# Varying a nanobody against a universal stress protein

The target was a universal stress protein from Actinomycetes.

Target sequence: MSNIIITGVDNSETAYQAAMKAGHLAVALGCELHVLSAFSIRTSETVRSLHNQGDVEHRSREFERLVDRYARAADLTASAVAGGLRDKFPGLKVISKAIEGNPGSALVREAKVLSAELIVVGNKRLQGAGRILGSVARTVATEADCDLYIVHTHPR

Starting nanobody, numbered sequentially along the chain: QVQLQESGGGLVQAGGSLRLSCTTSGFTISSYDMSWFRQAPGEEREFVGEIYSDGGFTRYADSVKGRFTISRDNAKNTFYLQMNSLKTEDTAVYYCARARYSIANESPSFYDPWGQGTQVTVSS

Here is the predicted structure of the unmutated complex.
């Protein structure tokens, strides 16, 4: 089994810069890179409410279509970044996936499933000594069992 | 027409081994994530393991990790589940399924189509 680095992406410049750094690290360390895009369905409480009403089958099909749309959008986001990584790092093994959940928690969960060596996340800017990291980085730092690499990003 | 057909199920004693096959048609298996699920009576379908289209990476549920192995033969459009050190709690109908897109989620709702299933029974 190859060593695995994972990185979380969305459409932000911070995530893109973090993904490019993850690419450099993966090449340097001989790891494969998993590019993960999280999606979260805010309607999960609504689905539970409809389920509890007993007429779940009809309403479940409508919510499954909504979940499918969000999952497909996340898949496309991860795939696009992975494509850019493959172009920039031709020998790098890159895998892209959508994952469900809040970004930080979803990355931690997937890192455990994959036995990842490293999670790479972006953080736009640290301000002052003792300032708290952004929510994704903080969640990963407190919950992950593997190493965390925080990419300090800058506006372009 | 896309089709999946499981075979290789049967009765086996605890500690034994069994190999399931999923023969597919109508698509190229190397282009999709392919998964095995199982369902015991009165329970929901449970993720067993998956082989990724990219690079053949495999992952497994904790309950089968180290005992079950997924592989594929792209030339035969077939993928396999090798089950070793079988336990009575492995008794279930086993299904193969194709992921609708690249997702790392174990919910059955992200898979279509499904095979018809093959029964595995592990006796003590």
């Amino acid at each position: 089994m190859s060593n695995i680095i994972i990185t979380g992406v969305d459409n932000s410049e911070t995530a893109y810069q973090a993904a490019m750094k993850a690419g450099h690290l993966a090449v340097a360390l001989g790891c494969e890179l998993h590019v993960l895009s999280a999606f979260s369905i805010r309607t999960s409480e609504t689905v539970r409410s409809l389920h509890n009403q007993g007429d779940v089958e009809h309403r479940s099909r409508e919510f499954e279509r909504l979940v499918d749309r969000y999952a497909r959008a996340a898949d496309l986001t991860a795939s696009a970044v992975a494509g850019g990584l493959r172009d920039k790092f031709p020998g790098l093994k890159v895998i892209s996936k959508a994952i469900e959940g809040n970004p930080g928690s979803a990355l931690v969960r997937e890192a455990k499933v994959l036995s990842a060596e490293l999670i790479v996340v972006g953080n736009k800017r640290l301000q002052g000594a003792g300032r708290i990291l952004g929510s994704v980085a903080r969640t990963v730092a407190t919950e992950a069992d593997c190493d965390l690499y925080i990419v300090h990003t800058h506006p372009r | 027409q896309v089709q999946l057909q499981e075979s290789g199920g049967g009765l086996v004693q605890a500690g034994g081994s069994l190999r399931l096959s999923c023969t597919t048609s109508g698509f190229t298996i190397s282009s999709y994530d392919m998964s095995w699920f199982r369902q015991a009576p009165g329970e929901e379908r449970e993720f067993v393991g998956e082989i990724y289209s990219d690079g053949g990476f495999t992952r497994y549920a904790d309950s089968v990790k180290g005992r079950f192995t997924i592989s594929r033969d792209n030339a035969k459009n077939t993928f396999y589940l090798q089950m070793n050190s079988l336990k009575t709690e492995d008794t279930a109908v086993y299904y193969c399924a194709r992921a609708r897109y690249s997702i790392a989620n174990e919910s059955p709702s992200f898979y279509d189509p499904w095979g018809q299933g093959t029964q595995v029974t592990v006796s003590s």

Every structure and outcome here came from computing and comparing predicted interfaces, and none was measured.

## 1. R100K

We begin in the nanobody's CDR3 loop, where Arg100, which formed a salt bridge with target Asp68, became lysine. The substitution was predicted to improve binding, and this variant became the parent sequence, the best design so far and the basis for the next comparison. Lys100 made the same salt bridge, so the contacts alone did not explain the gain.

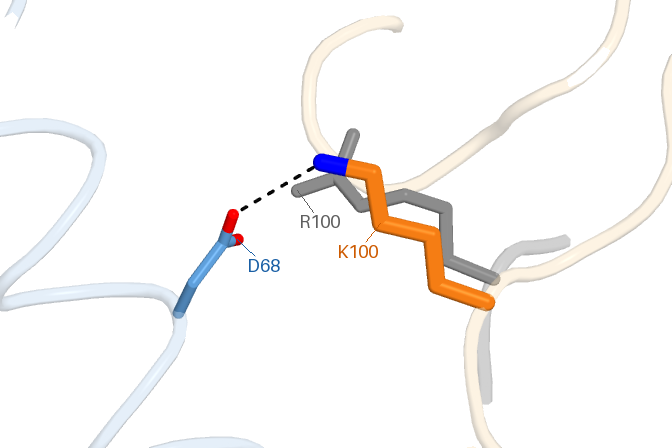
R100K beside target Asp68, with the old side chain in gray, the new one in orange and the target in blue. The close-ups each come from a single predicted structure, whose polar contacts are dashed; only those that persist from model to model count as bonds in the text.

## 2. I103T

Further along CDR3, Ile103 rested against target Phe39 and Ala98. With threonine in its place, predicted affinity fell sharply, and isoleucine stayed. The model could no longer place the nanobody with confidence. Threonine is smaller and more polar, so it probably covered this hydrophobic patch poorly.

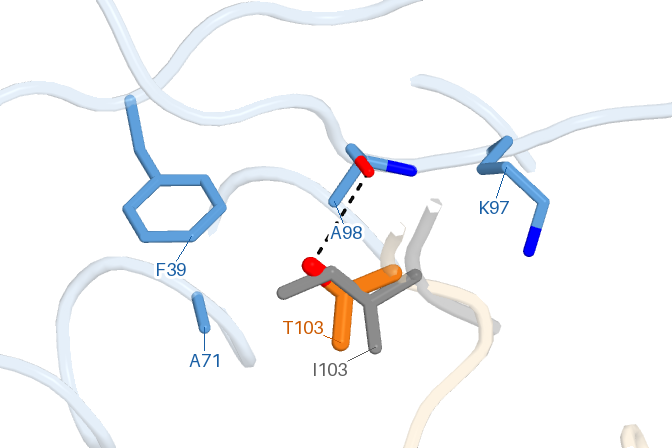
I103T with target Phe39, Ala71, Lys97 and Ala98.

## 3. S109R

Ser109 in CDR3 had no consistent partner on the target. A variant with arginine there came out ahead in the prediction and became the parent sequence. Arg109 formed a salt bridge with target Glu64, suggesting that a long, positive side chain could engage an acidic group beyond serine's reach.

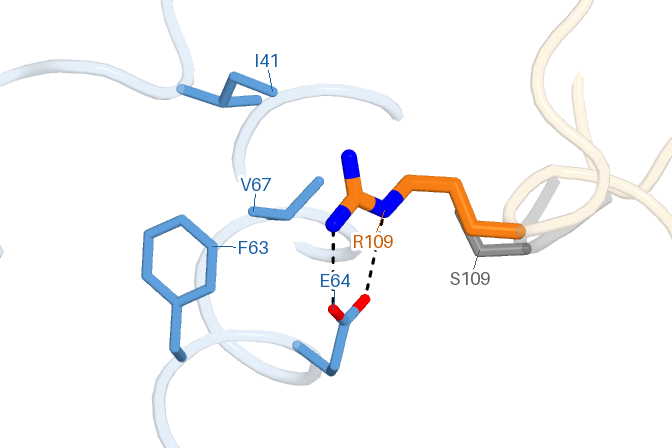
S109R with target Ile41, Phe63, Glu64 and Val67.

## 4. F110W

Next door, Phe110 lay against target Phe39, Val67 and Ala71. Enlarging it to tryptophan left predicted binding about the same, so phenylalanine was kept.

Trp110 retained those contacts and added Asp68. Elsewhere, binder Glu50 gained a salt bridge to target Lys97, and binder Asn105 a hydrogen bond to target Glu100. However, binder Tyr101 lost touch with target Ala71, and binder Ser102 lost its hydrogen bonds to target Ser96 and Lys97. Gains and losses may have cancelled.

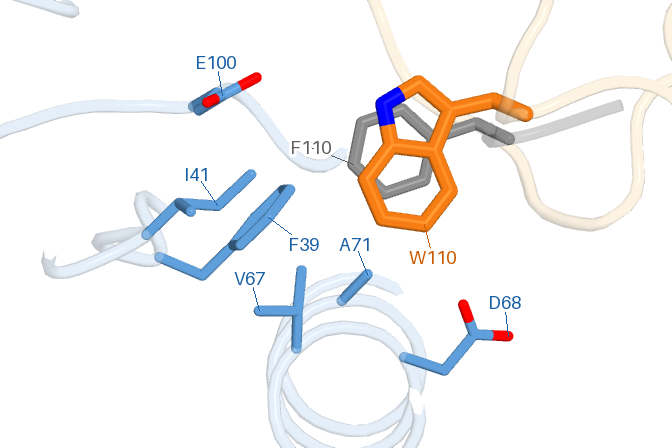
F110W with target Phe39, Val67, Asp68 and Ala71.

## 5. N105Y

Asn105 in CDR3, which only grazed target Glu100 in the parent sequence, became tyrosine. Predicted affinity hardly moved, and the substitution was set aside. The ring settled against target Ile41 and Glu100, but binder Ser102 lost its hydrogen bonds to target Ser96 and Lys97, perhaps offsetting the added packing.

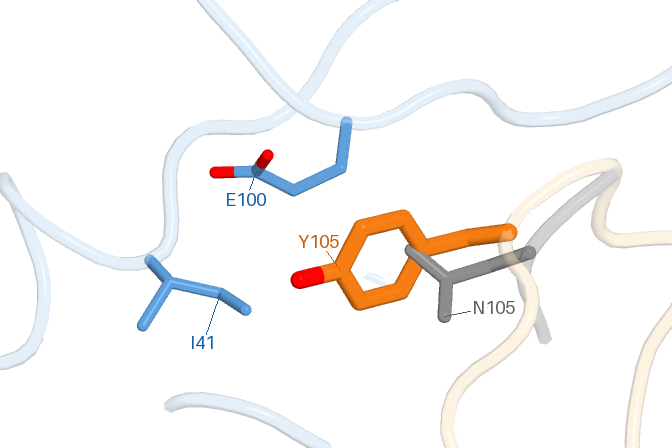
N105Y with target Ile41 and Glu100.

## 6. F57Y

Over in CDR2, Phe57 contacted target Ile4, His34, Ile95 and Leu114. What did adding a hydroxyl do? The tyrosine variant came out roughly level in the prediction, and the parent sequence stood.

Tyr57 hydrogen-bonded to target Glu32 and kept His34 and Ile95, but left Ile4 and Leu114. Packing also lapsed between binder Tyr52 and target Ile95, and between binder Ala104 and target Lys97. It looked like an even trade of hydrophobic contact for polar contact.

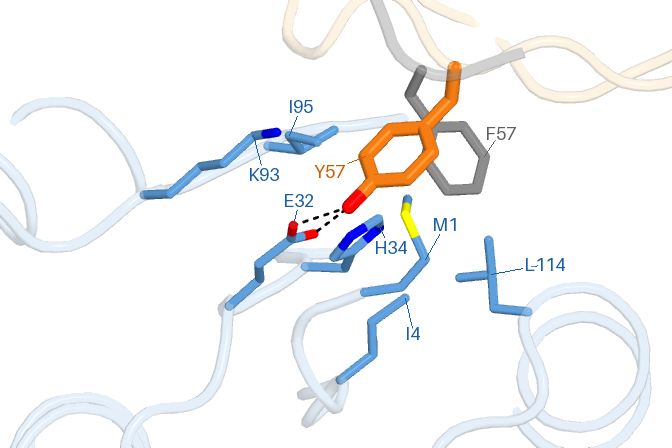
F57Y with target Ile4, Glu32, His34, Ile95 and Leu114.

## 7. I103F

Back in CDR3, Ile103, seated on target Phe39 and Ala98, became phenylalanine. This variant was far less likely to bind, by the model, and was dropped. No reliable bound arrangement emerged. Taken with the threonine result, this suggested that the site needed isoleucine's size and shape as well as its hydrophobicity.

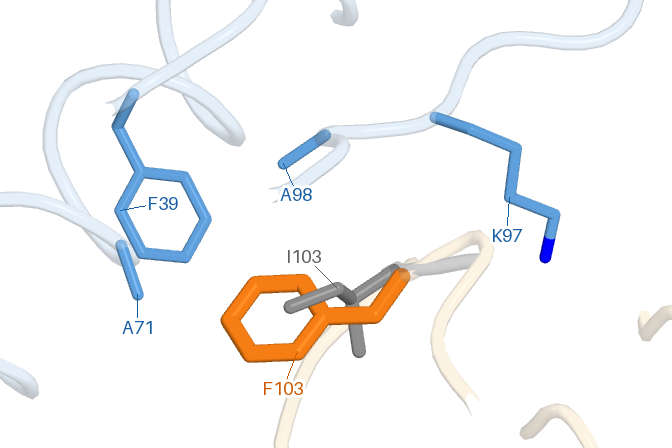
I103F with target Phe39, Ala71, Lys97 and Ala98.

## 8. Y101R

Tyr101 in CDR3 hydrogen-bonded to target Asp68 and lay along the helical surface of Asp68, Ala71, Arg72 and Asp75. Replacing it with arginine was predicted to impair binding, so tyrosine remained. Arg101 made a salt bridge to Asp68 and still touched the other residues, but it brought a positive charge close to target Arg72. That repulsion, along with the loss of the ring, may have outweighed the new attraction.

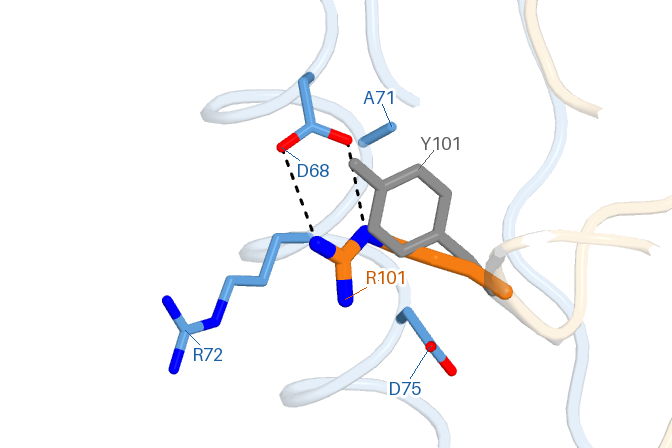
Y101R with target Asp68, Ala71, Arg72 and Asp75.

## 9. A104D

Ala104 in CDR3 leaned on target Lys97 and shared a backbone hydrogen bond with Ala98, in a target strand. Aspartate here was predicted to destabilize the complex severely and was not kept. The modelled placement was too uncertain to interpret. Plausibly, a larger, charged group fitted badly where the backbones ran so close together.

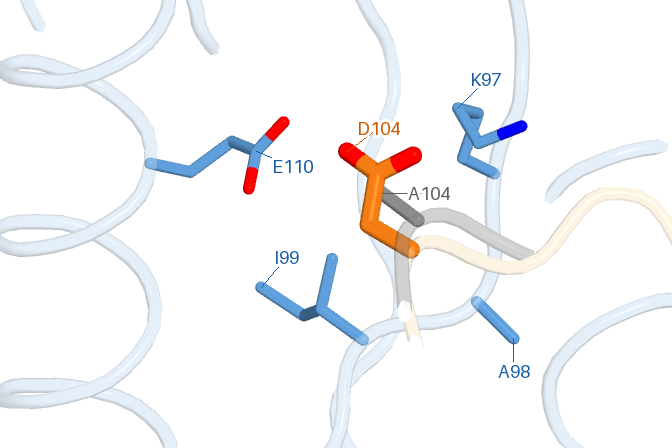
A104D with target Lys97, Ala98, Ile99 and Glu110.

## 10. R109N

Arg109, the CDR3 residue that formed a salt bridge with target Glu64, was exchanged for asparagine. Predicted affinity fell, leaving the parent sequence unchanged. Asn109 found no lasting contact, although binder Asn105 gained a hydrogen bond to target Glu100. Like the original serine, asparagine presumably lacked the reach and charge this position favored.

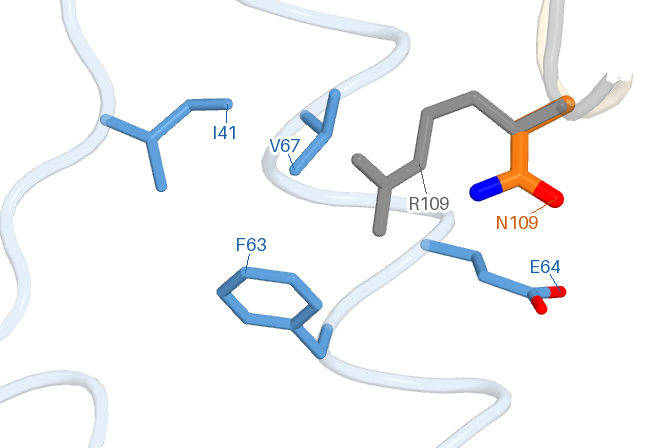
R109N with target Ile41, Phe63, Glu64 and Val67.

## 11. K100Y

Tyrosine then replaced Lys100, the CDR3 salt-bridge partner of target Asp68. The variant came out far behind in the prediction, and lysine was retained. The model found no convincing way to seat the nanobody. Losing the charge pair was a likely cause, though the bulky ring could have contributed.

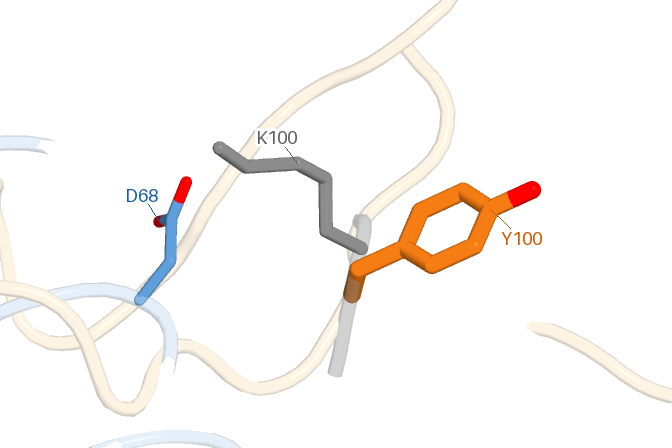
K100Y laid onto the pose of the parent sequence, with target Asp68.

## 12. K100H

The same Lys100, paired with target Asp68, was also changed to histidine. This was predicted to impair binding greatly, so lysine stayed. His100 made only glancing contact with Asp68, and binder Ile103 came away from target Phe39. Histidine is shorter and mostly uncharged at neutral pH. Across arginine, lysine, tyrosine and histidine, the pattern pointed to a need for a positive charge on a long, flexible side chain.

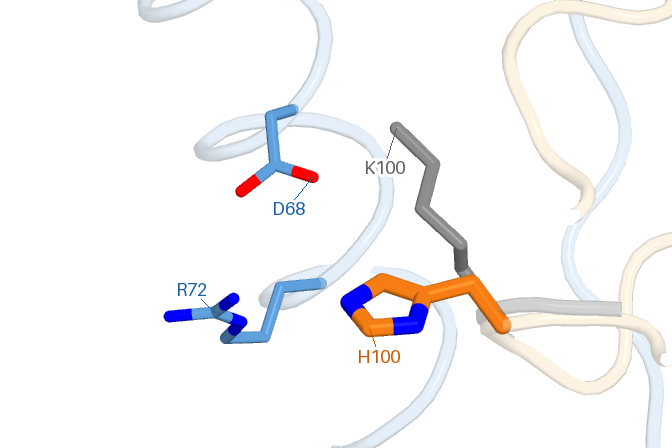
K100H with target Asp68 and Arg72.

## 13. S102R

Ser102 in CDR3 hydrogen-bonded through its backbone to target Asp75 and Ala98, and through its hydroxyl to Lys97 and the backbone of Ser96. With arginine there, the nanobody was less likely to bind, by the model, and serine was kept.

Arg102 preserved its own backbone bonds and rested on Asp75, while binder Glu50 gained a salt bridge to target Lys97. The hydroxyl's bonds were gone, however, and the new contacts apparently did not make up for them.

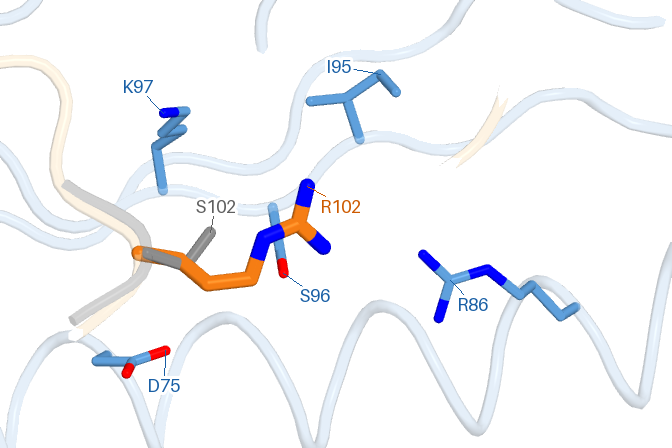
S102R with target Asp75, Ser96 and Lys97.

## 14. D33P

In CDR1, Asp33 formed a salt bridge with target Lys97. Substituting proline was predicted to destabilize the complex, and the variant was discarded. Pro33 had no stable contact with the target, and binder Ser102 also lost its bond to Lys97, though binder Ala104 picked up target Ile99. The aspartate may have both attracted the lysine and held it in position for Ser102.

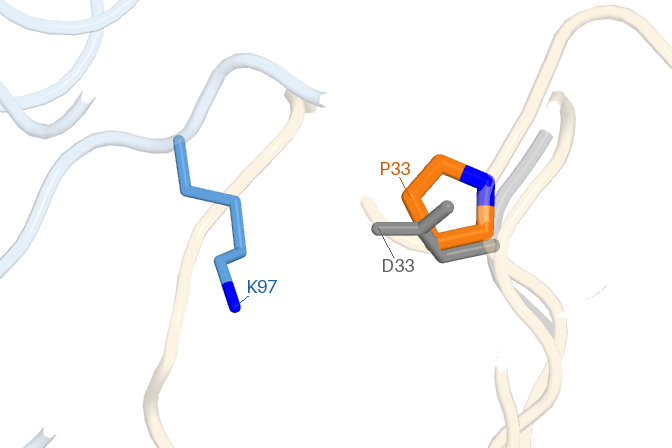
D33P with target Lys97.

## 15. A104E

We return to Ala104 in CDR3, which touched target Lys97 and paired with the backbone of Ala98. When it became glutamate, predicted affinity fell steeply, so alanine remained.

Glu104 kept the backbone bond and reached target Ile99 and Glu110, putting like charges close together. Binder Ser102 traded its hydroxyl's hydrogen bonds for simple contact with target Lys97, and binder Phe57 left target His34, although binder Asn105 gained a bond to target Glu100. Both acidic substitutions were consistent with crowding, repulsion from Glu110, or a mixture of the two.

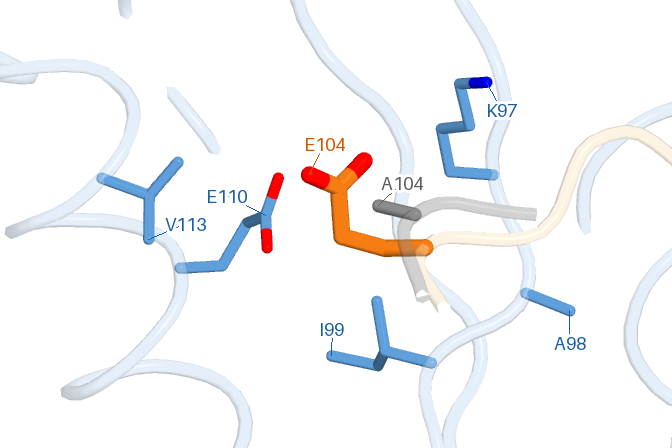
A104E with target Lys97, Ala98, Ile99 and Glu110.

## 16. R59Y

Arg59 in CDR2, which made a salt bridge with target Glu110, became tyrosine. The variant came out behind in the prediction and was not carried forward. Tyr59 lay against target Val113 instead, and binder Ser102 lost its bonds to target Ser96 and Lys97. The hydrophobic contact seemed a poor exchange for these polar interactions.

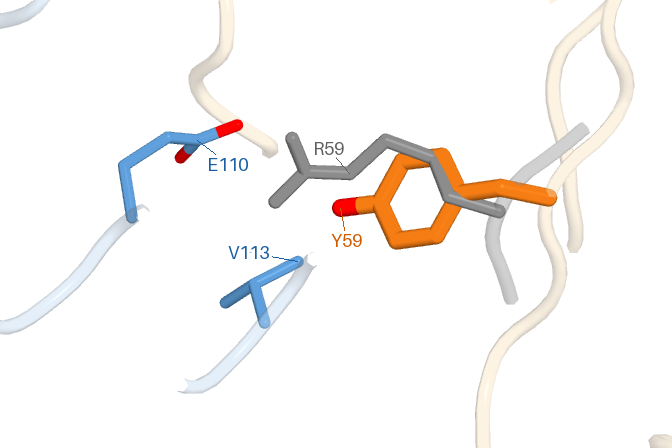
R59Y with target Glu110 and Val113.

## 17. R109K

In CDR3, Arg109, still paired with target Glu64, was replaced by lysine. Predicted affinity rose, and the substitution was kept.

Lys109 formed its salt bridge with target Glu100 instead. Binder Ala104 and Asn105 both gained contact with target Ile99, and Asn105 hydrogen-bonded to the backbone of Glu100, while binder Phe110 left target Val67. Keeping the charge but switching partners may have drawn the loop more snugly against the target strand.

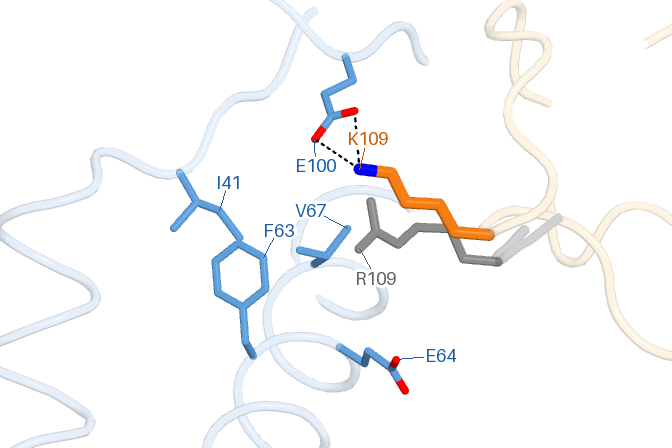
R109K with target Glu64, Val67 and Glu100.

## The resulting design and what the target favored

The best design overall was R100K+S109K, which came out far ahead of the starting nanobody in the prediction and had a confidently modelled interface.

Final sequence: QVQLQESGGGLVQAGGSLRLSCTTSGFTISSYDMSWFRQAPGEEREFVGEIYSDGGFTRYADSVKGRFTISRDNAKNTFYLQMNSLKTEDTAVYYCARAKYSIANESPKFYDPWGQGTQVTVSS

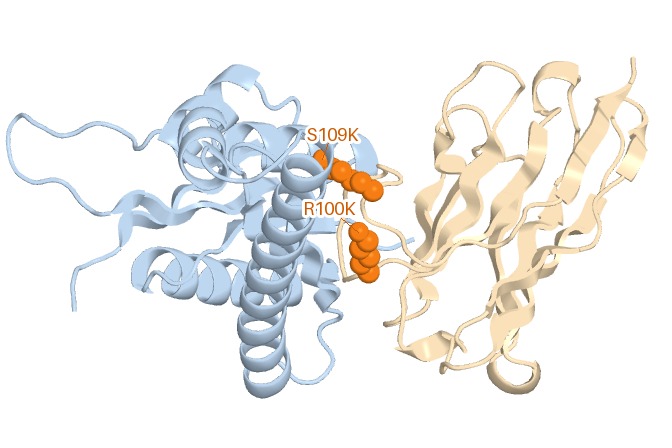
The whole final complex, with the target in pale blue, the binder in pale orange and the side chains of R100K+S109K as orange spheres.

So what should you take away? The predictions favored a CDR3 that fitted closely against the target strand around Ala98. That meant a small hydrogen-bonding serine at binder position 102, a branched hydrophobic isoleucine at 103 against target Phe39, and a compact alanine at 104. Beside them, tyrosine at 101 suited a target helix carrying both kinds of charge.

Around that core, the predictions favored complementary charges. Lysine did best among the residues tried at binder positions 100 and 109, facing target Asp68 and Glu100, with arginine second. Binder Asp33 and Arg59 were worth keeping opposite target Lys97 and Glu110. Binder Tyr52 on target Ile95 and Lys97, and binder Asp54 paired with target Arg86, also belonged to the interface but were never varied.

Other aromatic rings at binder positions 57 and 110, or a new one at 105, were tolerated without predicted gain. Arginine was disfavored at 101 and 102. The substitutions to avoid most, by the model, were those that removed the positive charge at 100, put a smaller polar or bulkier aromatic side chain at 103, or placed an acid at 104.